# Substitutions in a minibinder against a Roadblock/LAMTOR2 domain protein

The target is a Roadblock/LAMTOR2 domain-containing protein from Nitrososphaerota.

Target sequence: MCINQKIDSKVRFAGVINSRGRLIAGGMVESKTRLGDRKRDEMLYMELALRVKMRSEFDDDLGKVRFSMSLREKLIVMSFPMKNDIMMVSMERKTQFEKIASSILKLIEKL

Starting minibinder: MSKHEKEELALKAELIALVPNLPSAENRKRATAEVEEAKRRAGGSVALWRKDGLAIIKRLKSQ

Here is the predicted structure of the unmutated complex.
């Protein structure tokens, strides 16, 4: 085992999903292969948009969701609500996902 | 959505794909600061922001 090997942060997807669940900018990182098919991915975008809307019902009590994450067996999927849209980010399981999420939050705030 | 709005979202998505993949915390901090500075220097100019943002993306992809 190589003890010098860095934990590699591997973003697979970074895209903007609108409130209707449509991918409107970005997408799969150029060198990465889609795990599902296009139709299945579109269902995932719709589910994400709906979940963000449903969770916002608790904003008065809990504050706004800054990001959410699904830790799946094959993939990590994060969503970052923005003013009108959602930044969806997916990455490989072997990642320092807490540090990645913090980095993304800072970028979203500044951009 | 306007052409400029789509281009700004695309820049944001590409930076989100690249910056967290940088190999060290120092590289990530430096890249984030560079992006912030470029956005500030643009002063609301979409053309300047797009030019400088694309230059940052090109440089990061060459690493």
């Amino acid at each position: 085992m190589c003890i010098n090997q860095k934990i590699d942060s591997k973003v697979r997807f970074a895209g903007v999903i609108n409130s209707r669940g449509r991918l409107i900018a970005g997408g799969m990182v150029e060198s990465k292969t889609r795990l599902g098919d296009r139709k299945r991915d579109e269902m995932l975008y719709m589910e994400l948009a709906l979940r963000v809307k449903m969770r916002s019902e608790f904003d008065d009590d809990l504050g706004k969701v800054r990001f959410s994450m699904s830790l799946r067996e094959k993939l990590i999927v994060m969503s970052f609500p923005m003013k009108n849209d959602i930044m969806m980010v997916s990455m490989e399981r072997k990642t320092q996902f807490e540090k990645i999420a913090s980095s993304i939050l800072k970028l979203i705030e500044k951009l | 959505m306007s052409k400029h709005e789509k281009e700004e979202l695309a820049l944001k998505a590409e930076l989100i794909a690249l910056v967290p993949n940088l190999p060290s915390a120092e590289n990530r901090k430096r890249a984030t600061a560079e992006v912030e500075e470029a956005k500030r220097r643009a002063g609301g100019s979409v053309a300047l922001w797009r030019k400088d943002g694309l230059a940052i993306i090109k440089r990061l992809k060459s690493q």

All structures and changes in binding described here come from computation, not experiment.

## Round 1: K12L, V35L, L48K

Binder residues K12 in helix 1 and V35 in helix 2 both rest against target L111, while L48 in helix 3 has no consistent contact. With K12L, V35L and L48K, the design ranks worse, and the starting sequence remains the running best. The variant cannot be placed reliably on the target, so its contacts offer no explanation.

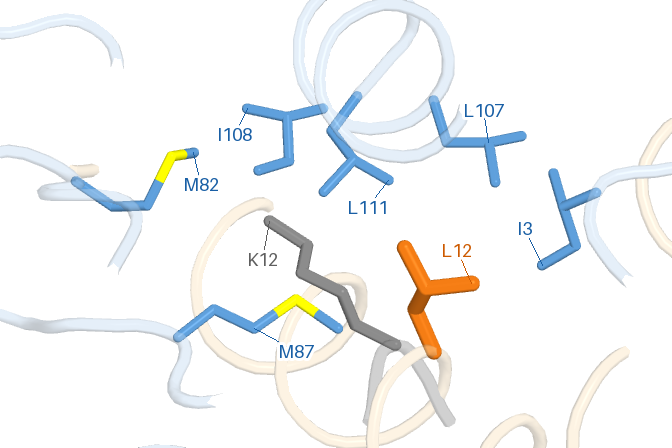
K12L is shown with the old side chain in gray, the new one in orange and target residues, including M87, L107, I108 and L111, in blue. Dashes in these pictures mark polar contacts in a single prediction; the description keeps to bonds found in a majority of the models.

## Round 2: H4Q, E5K, A55K

H4Q and E5K in binder helix 1 and A55K in helix 3 replace residues with no lasting target contact. The result is expected to be a stronger binder and becomes the running best. The new residues also stay off the target, and binder L9 loses its contact with target I24. The binder is more positively charged, but the contacts do not account for the gain.

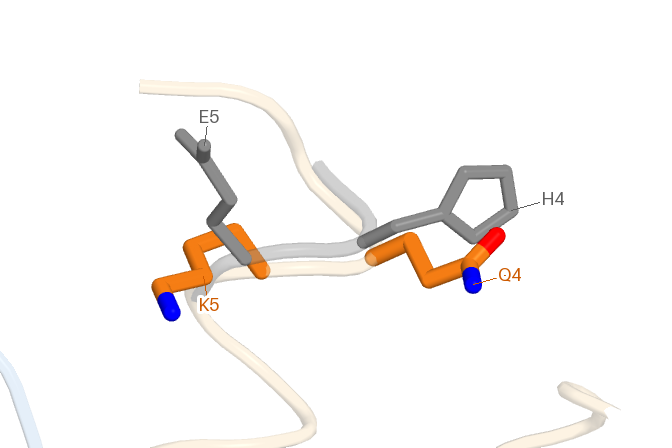
H4Q and E5K are shown, with no target residue near enough to draw.

## Round 3: T32V

Binder T32 in helix 2 lies against target L107, and T32V exchanges its hydroxyl for a methyl group. This variant ranks worse and is dropped. V32 still meets L107, but the binder shifts and its K12 reaches target M87. Valine would ordinarily suit a leucine neighbor, so the cost may lie in the altered placement.

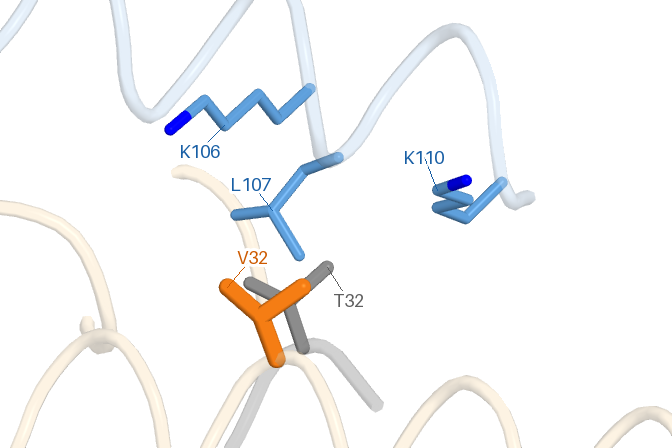
T32V is shown beside target K106, L107 and K110.

## Round 4: K6F, I16V, E36W

This round combines K6F, I16V and E36W. Binder K6 grazes target I24 and A25, I16 sits among target M87, I104, L107 and I108, and E36 leans on target K110. The prediction is for a weaker binder, leaving the running best unchanged.

F6 gains target V16, I24 and D85, but V16 of the binder reaches only target S103, and W36 has no stable partner. Losing the nonpolar cluster around binder position 16 plausibly outweighs the phenylalanine's new contacts, although the effects are not separated.

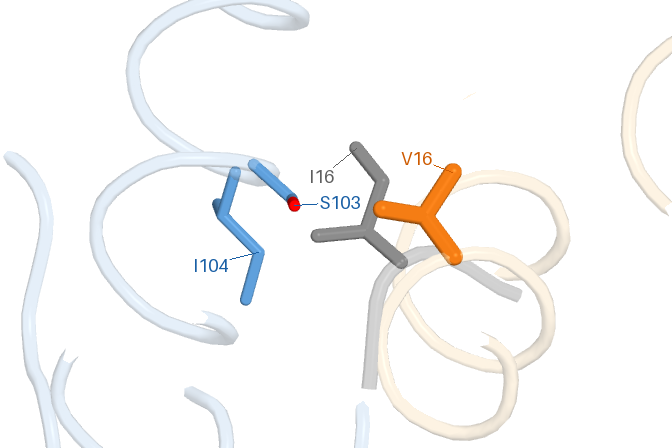
I16V is shown near target S103 and I104, with the old binder overlaid on the new pose.

## Round 5: A13L, V19I, N21D

A13L, V19I and N21D all fall in binder helix 1, where A13 contacts target M87, V19 contacts target L107, and N21 skims the target's S9–V11 loop. The combination ranks worse and is not kept.

L13 reaches target M87, V89 and I104, I19 leaves the interface, and D21 hydrogen-bonds to target Q96. New contacts elsewhere, including a salt bridge from binder R50 to target E30, suggest that the binder has reseated itself, perhaps to accommodate the larger residue at position 13.

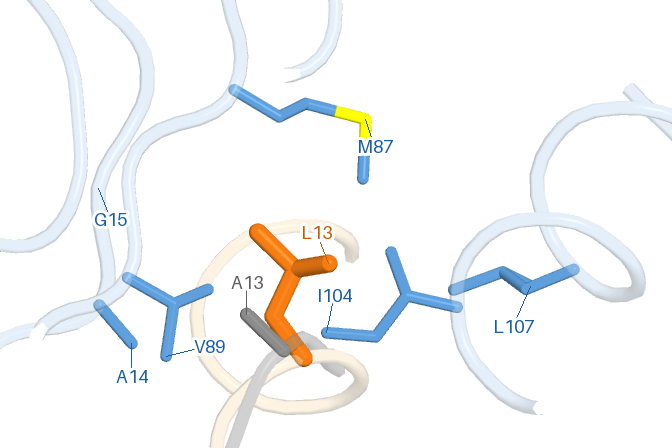
A13L is shown among target A14, M87, V89 and I104, with the old binder overlaid on the new pose.

## Round 6: V35L

V35L, now on its own, lengthens the binder side chain that rests on target L111. The design ranks better, and L35 is carried forward. The binder shifts, leaving the leucine only lightly touching target L107 and L111. The benefit may therefore come from how the helices settle. It also suggests that the loss in round 1 involved K12L, L48K or the combination.

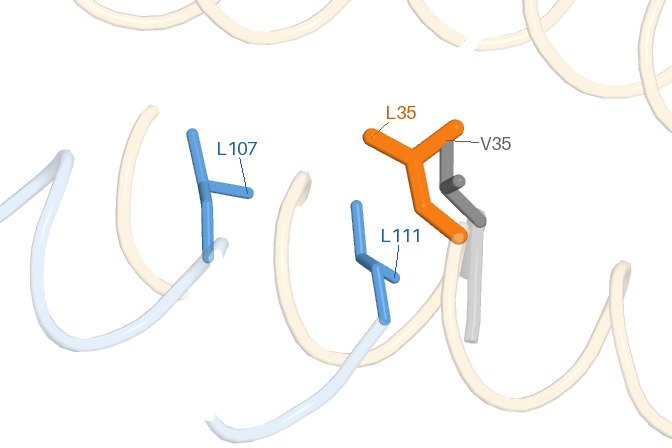
V35L is shown beside target L107 and L111.

## Round 7: L9K, E36D, K39Y

In the running best, binder L9, E36 and K39 contact target V16, K110 and L111, respectively. Introducing L9K, E36D and K39Y gives what is expected to be a much weaker binder, which is discarded. No dependable bound structure emerges. A charge facing nonpolar V16 is a plausible cause, though either helix 2 substitution could contribute.

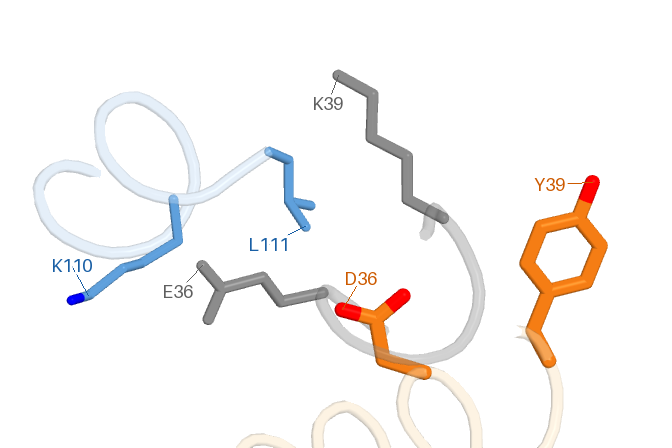
E36D and K39Y are shown near target K110 and L111, with the variant superimposed on the earlier design's pose.

## Round 8: L9D, L48R, K61L

L9D replaces the binder leucine that covers target V16, while L48R and K61L alter helix 3 residues without regular target contacts. The variant ranks far worse, and the running best stands. Its position on the target is uncertain. This round and the previous one both put a charge at position 9, with opposite signs, which suggests a need for a nonpolar residue there without isolating it.

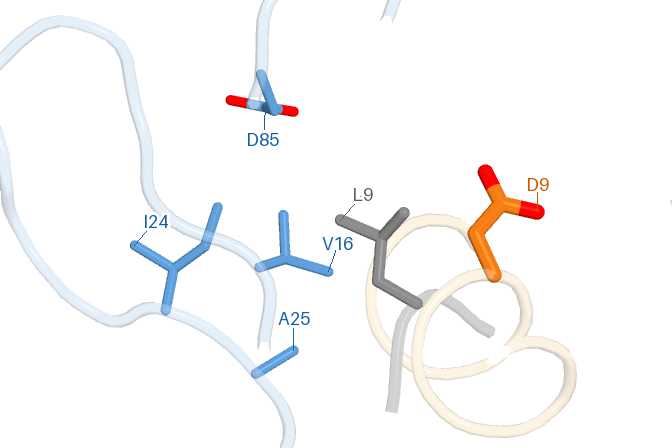
L9D is shown near target V16, I24, A25 and D85, with the variant superimposed on the earlier design's pose.

## Round 9: K6L, P20L, K61L

The substitutions are K6L, P20L and K61L. Binder K6 brushes target I24 and A25, P20 touches target I100, and K61 has no regular partner. Predicted to bind more strongly, this design becomes the running best.

L6 lies against target I24, L20 fits among target V11, I104 and L107, and L61 just reaches target I7. Binder K12 and N21 gain hydrogen bonds to the backbones of target I108 and V11, respectively, although some contacts lapse, including the bond from N21 to target S9. Broader nonpolar packing probably helps, and replacing proline may regularize helix 1, but no single substitution can be credited.

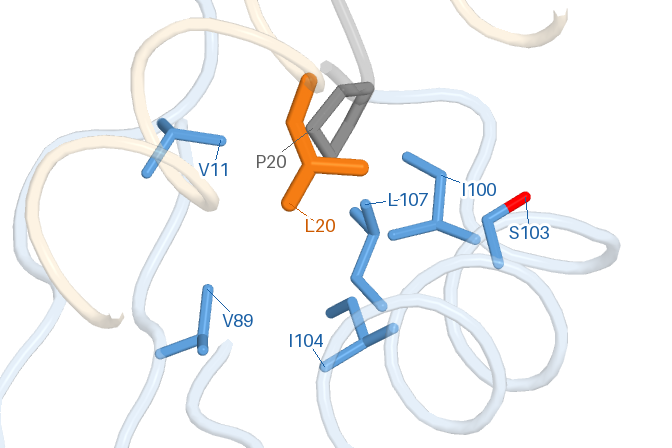
P20L is shown among target residues including V11, I100, I104 and L107.

## Round 10: L6K, N21S, E36K

Binder L6 contacts target I24, N21 hydrogen-bonds to the backbone of target K10 and V11, and E36 forms a salt bridge with target K110. After L6K, N21S and E36K, the design ranks worse and is set aside.

Both lysines make only glancing contact, and the shorter S21 bonds to target S9 in place of the K10 and V11 backbone. Reduced packing, lost backbone bonds and a positive charge near K110 could each play a part.

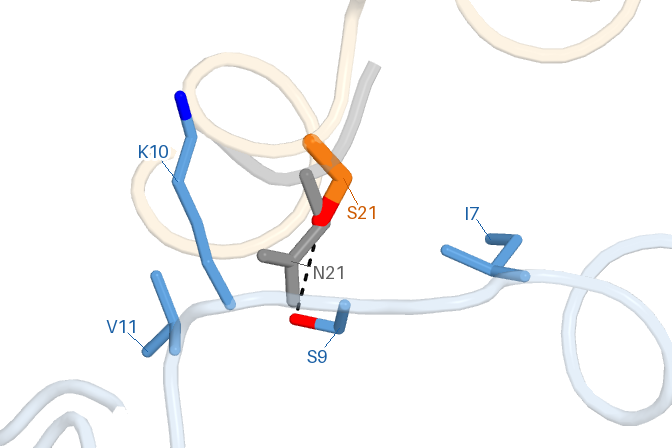
N21S is shown beside target I7, S9, K10 and V11.

## Round 11: K12V

K12V removes a binder lysine that lies along target I108 and L111 and hydrogen-bonds to the I108 backbone. A weaker binder is expected, so K12 stays.

V12 contacts target M87, L107, I108 and L111, but its side chain cannot donate a hydrogen bond. Farther along the helix, binder L20 loses target L107 and N21 loses target V11. The extra nonpolar contact apparently does not replace the lysine's pairing of a long aliphatic stem with a polar tip.

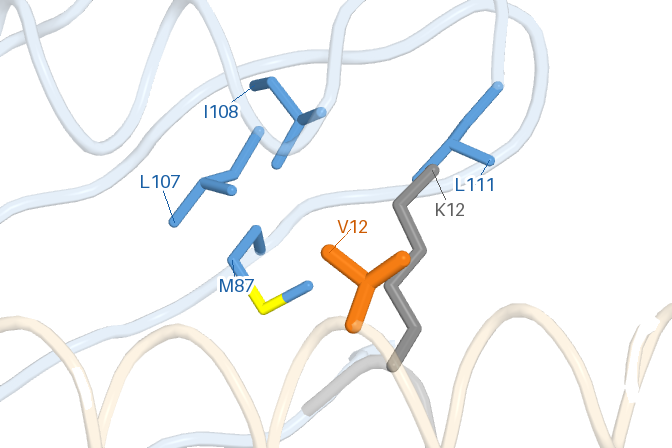
K12V is shown among target M87, L107, I108 and L111.

## Round 12: V19D

Binder V19 sits against target L107, and V19D puts a carboxylate in its place. The design ranks far worse and is rejected. No bound arrangement is predicted with confidence. Aspartate would probably have to shed water against leucine with no compensating partner, making this a poor site for a charge.

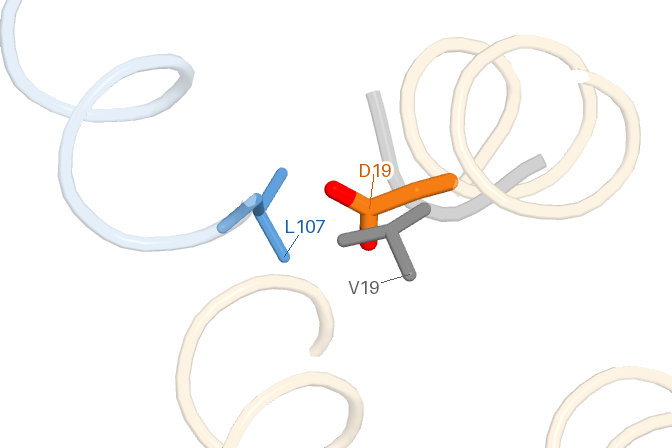
V19D is shown beside target L107, with the variant superimposed on the earlier design's pose.

## Round 13: K12L, A13G, A17M

K12L, A13G and A17M alter the middle of binder helix 1. K12 engages target I108 and L111, A13 fits against target A14 and M87, and A17 lightly touches target V11, A14 and V29. Predicted binding is much weaker, and the running best is retained.

L12 meets target M87 and L111 without the backbone hydrogen bond, and G13 scarcely reaches its former partners. M17 gains target V11 and V29, while binder N21 loses part of its hold on the loop. Lost polar anchoring and a helix loosened by glycine are both possible causes.

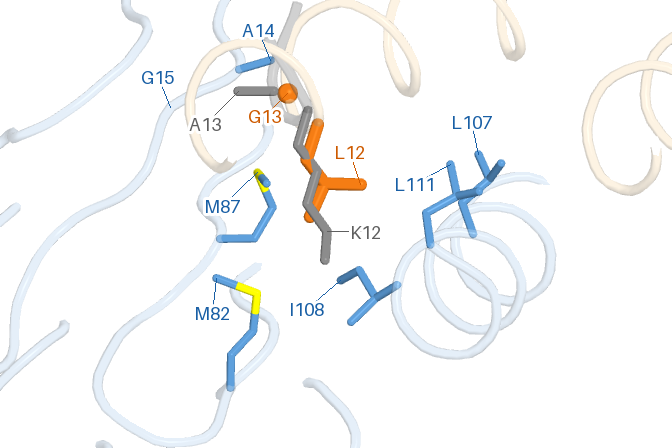
K12L and A13G are shown near target residues including A14, M87, I108 and L111.

## Round 14: A13W

The methyl group of binder A13 faces target strand residues A14 and M87, and A13W introduces a large aromatic ring there. This substitution ranks far worse and is not adopted.

W13 reaches target V16, M82, M87 and I108, yet binder M1, I16 and N21 lose their packing against target I24, M87 and S9, respectively. The ring probably wedges the helix away from its other partners. Together with the leucine and glycine variants, this points to a space best suited to alanine.

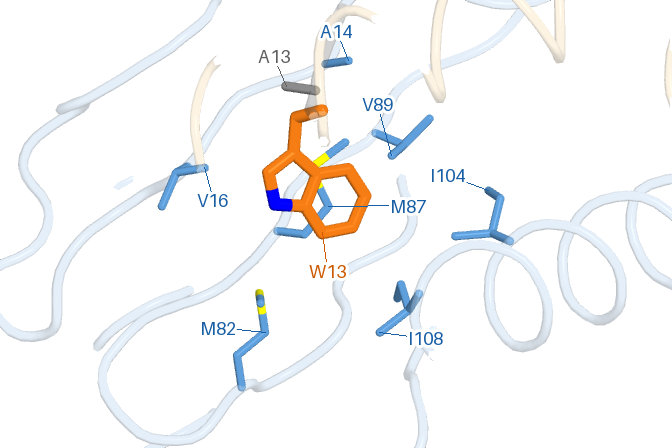
A13W is shown among target residues including V16, M82, M87 and I108.

## Round 15: L18I, L20S, N21I

This round makes L18I, L20S and N21I. Binder L18 has no persistent contact, L20 lies among target V11, I104 and L107, and N21 bonds to the target loop's backbone. The variant is expected to be a much weaker binder and is dropped.

S20 keeps only I104, and I21 touches target S9, V11 and I100 without hydrogen bonding. I18 now meets target I3, N4 and I7, while binder E36 loses its salt bridge. The binder seems to move toward the target's N-terminus, gaining contacts that compensate poorly for those lost.

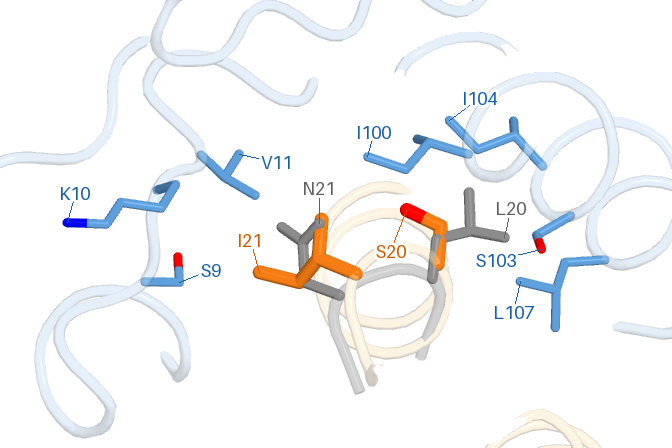
N21I and L20S are shown near target S9, V11, I100 and I104, with the old binder overlaid on the new pose.

## Round 16: N21D, E36D, L61F

Binder N21 bonds to the backbone of target K10 and V11, E36 pairs with target K110, and L61 grazes target I7. With N21D, E36D and L61F, the design ranks worse, so none is retained.

D21 bonds to target S9 and the K10 backbone but no longer to V11. D36 touches K110 without a salt bridge, and F61 rests on I7. Aspartate lacks both asparagine's side-chain donor and glutamate's reach, which may explain the loss.

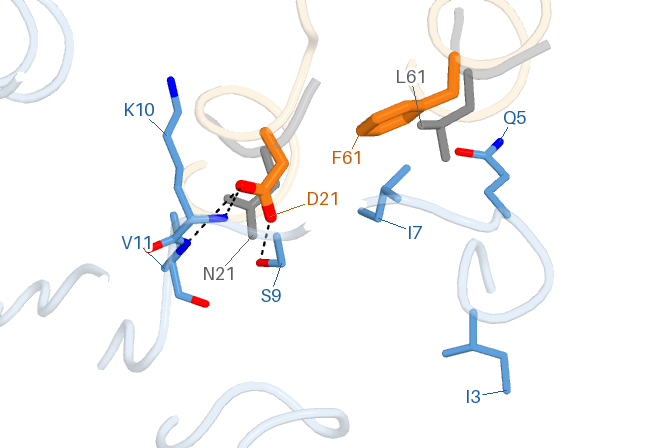
N21D and L61F are shown near target residues including I7, S9, K10 and V11.

## Round 17: L18K, V19L, T32A

L18K changes a binder residue off the interface, while V19L and T32A change residues that contact target L107. The design ranks about the same, and the running best stays in place.

K18 forms a salt bridge with target E30, L19 keeps L107, and A32 retains only slight contact with it. Binder E14 also approaches the like-charged E30, and binder K12, I16 and L20 each lose some packing. Gains and losses may roughly cancel.

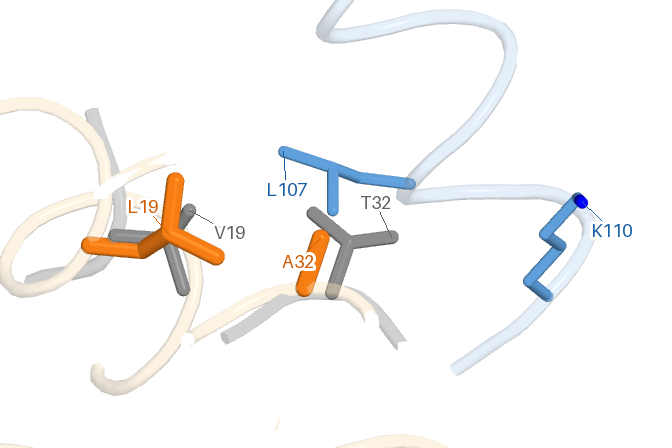
T32A and V19L are shown beside target L107 and K110.

## The overall best design

The best design comes from round 9 and carries H4Q, E5K, K6L, P20L, V35L, A55K and K61L. It ranks far better than the start, and its interface is predicted with confidence.

Final minibinder: MSKQKLEELALKAELIALVLNLPSAENRKRATAELEEAKRRAGGSVALWRKDGLKIIKRLLSQ

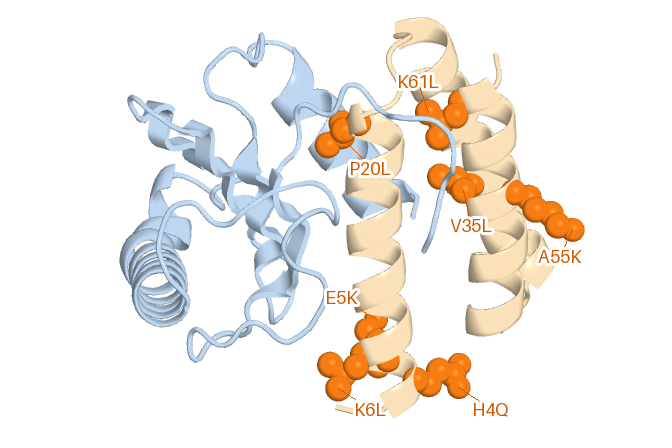
The whole final complex is shown with the target in pale blue, the binder in pale orange and side chains that differ from the start as orange spheres.

## What the predictions favor

The predictions favor a mostly nonpolar face on binder helix 1. L6 and L9 cover target I24 and V16, while I16, V19 and L20 meet the patch formed by target V11, M87, I104, L107 and I108. Medium-sized aliphatic side chains suit these positions, whereas position 13 favors alanine against the target's strands.

Polar groups appear to hold that face in place. The preferred binder residues are lysine at 12 for the target I108 backbone, asparagine at 21 for the target K10 and V11 backbone, and glutamate at 36 for target K110. Threonine at 32 and leucine at 35 each rank above valine, and binder K39 and W49 complete the contacts around target L111.

Single substitutions argue against aspartate at binder position 19, tryptophan at 13 and valine at 12. Combined substitutions suggest, less directly, avoiding a charge at 9, smaller side chains at 16 and 20, and replacement of N21 or E36. Added nonpolar contact tends not to be favored when it displaces existing packing or backbone hydrogen bonds.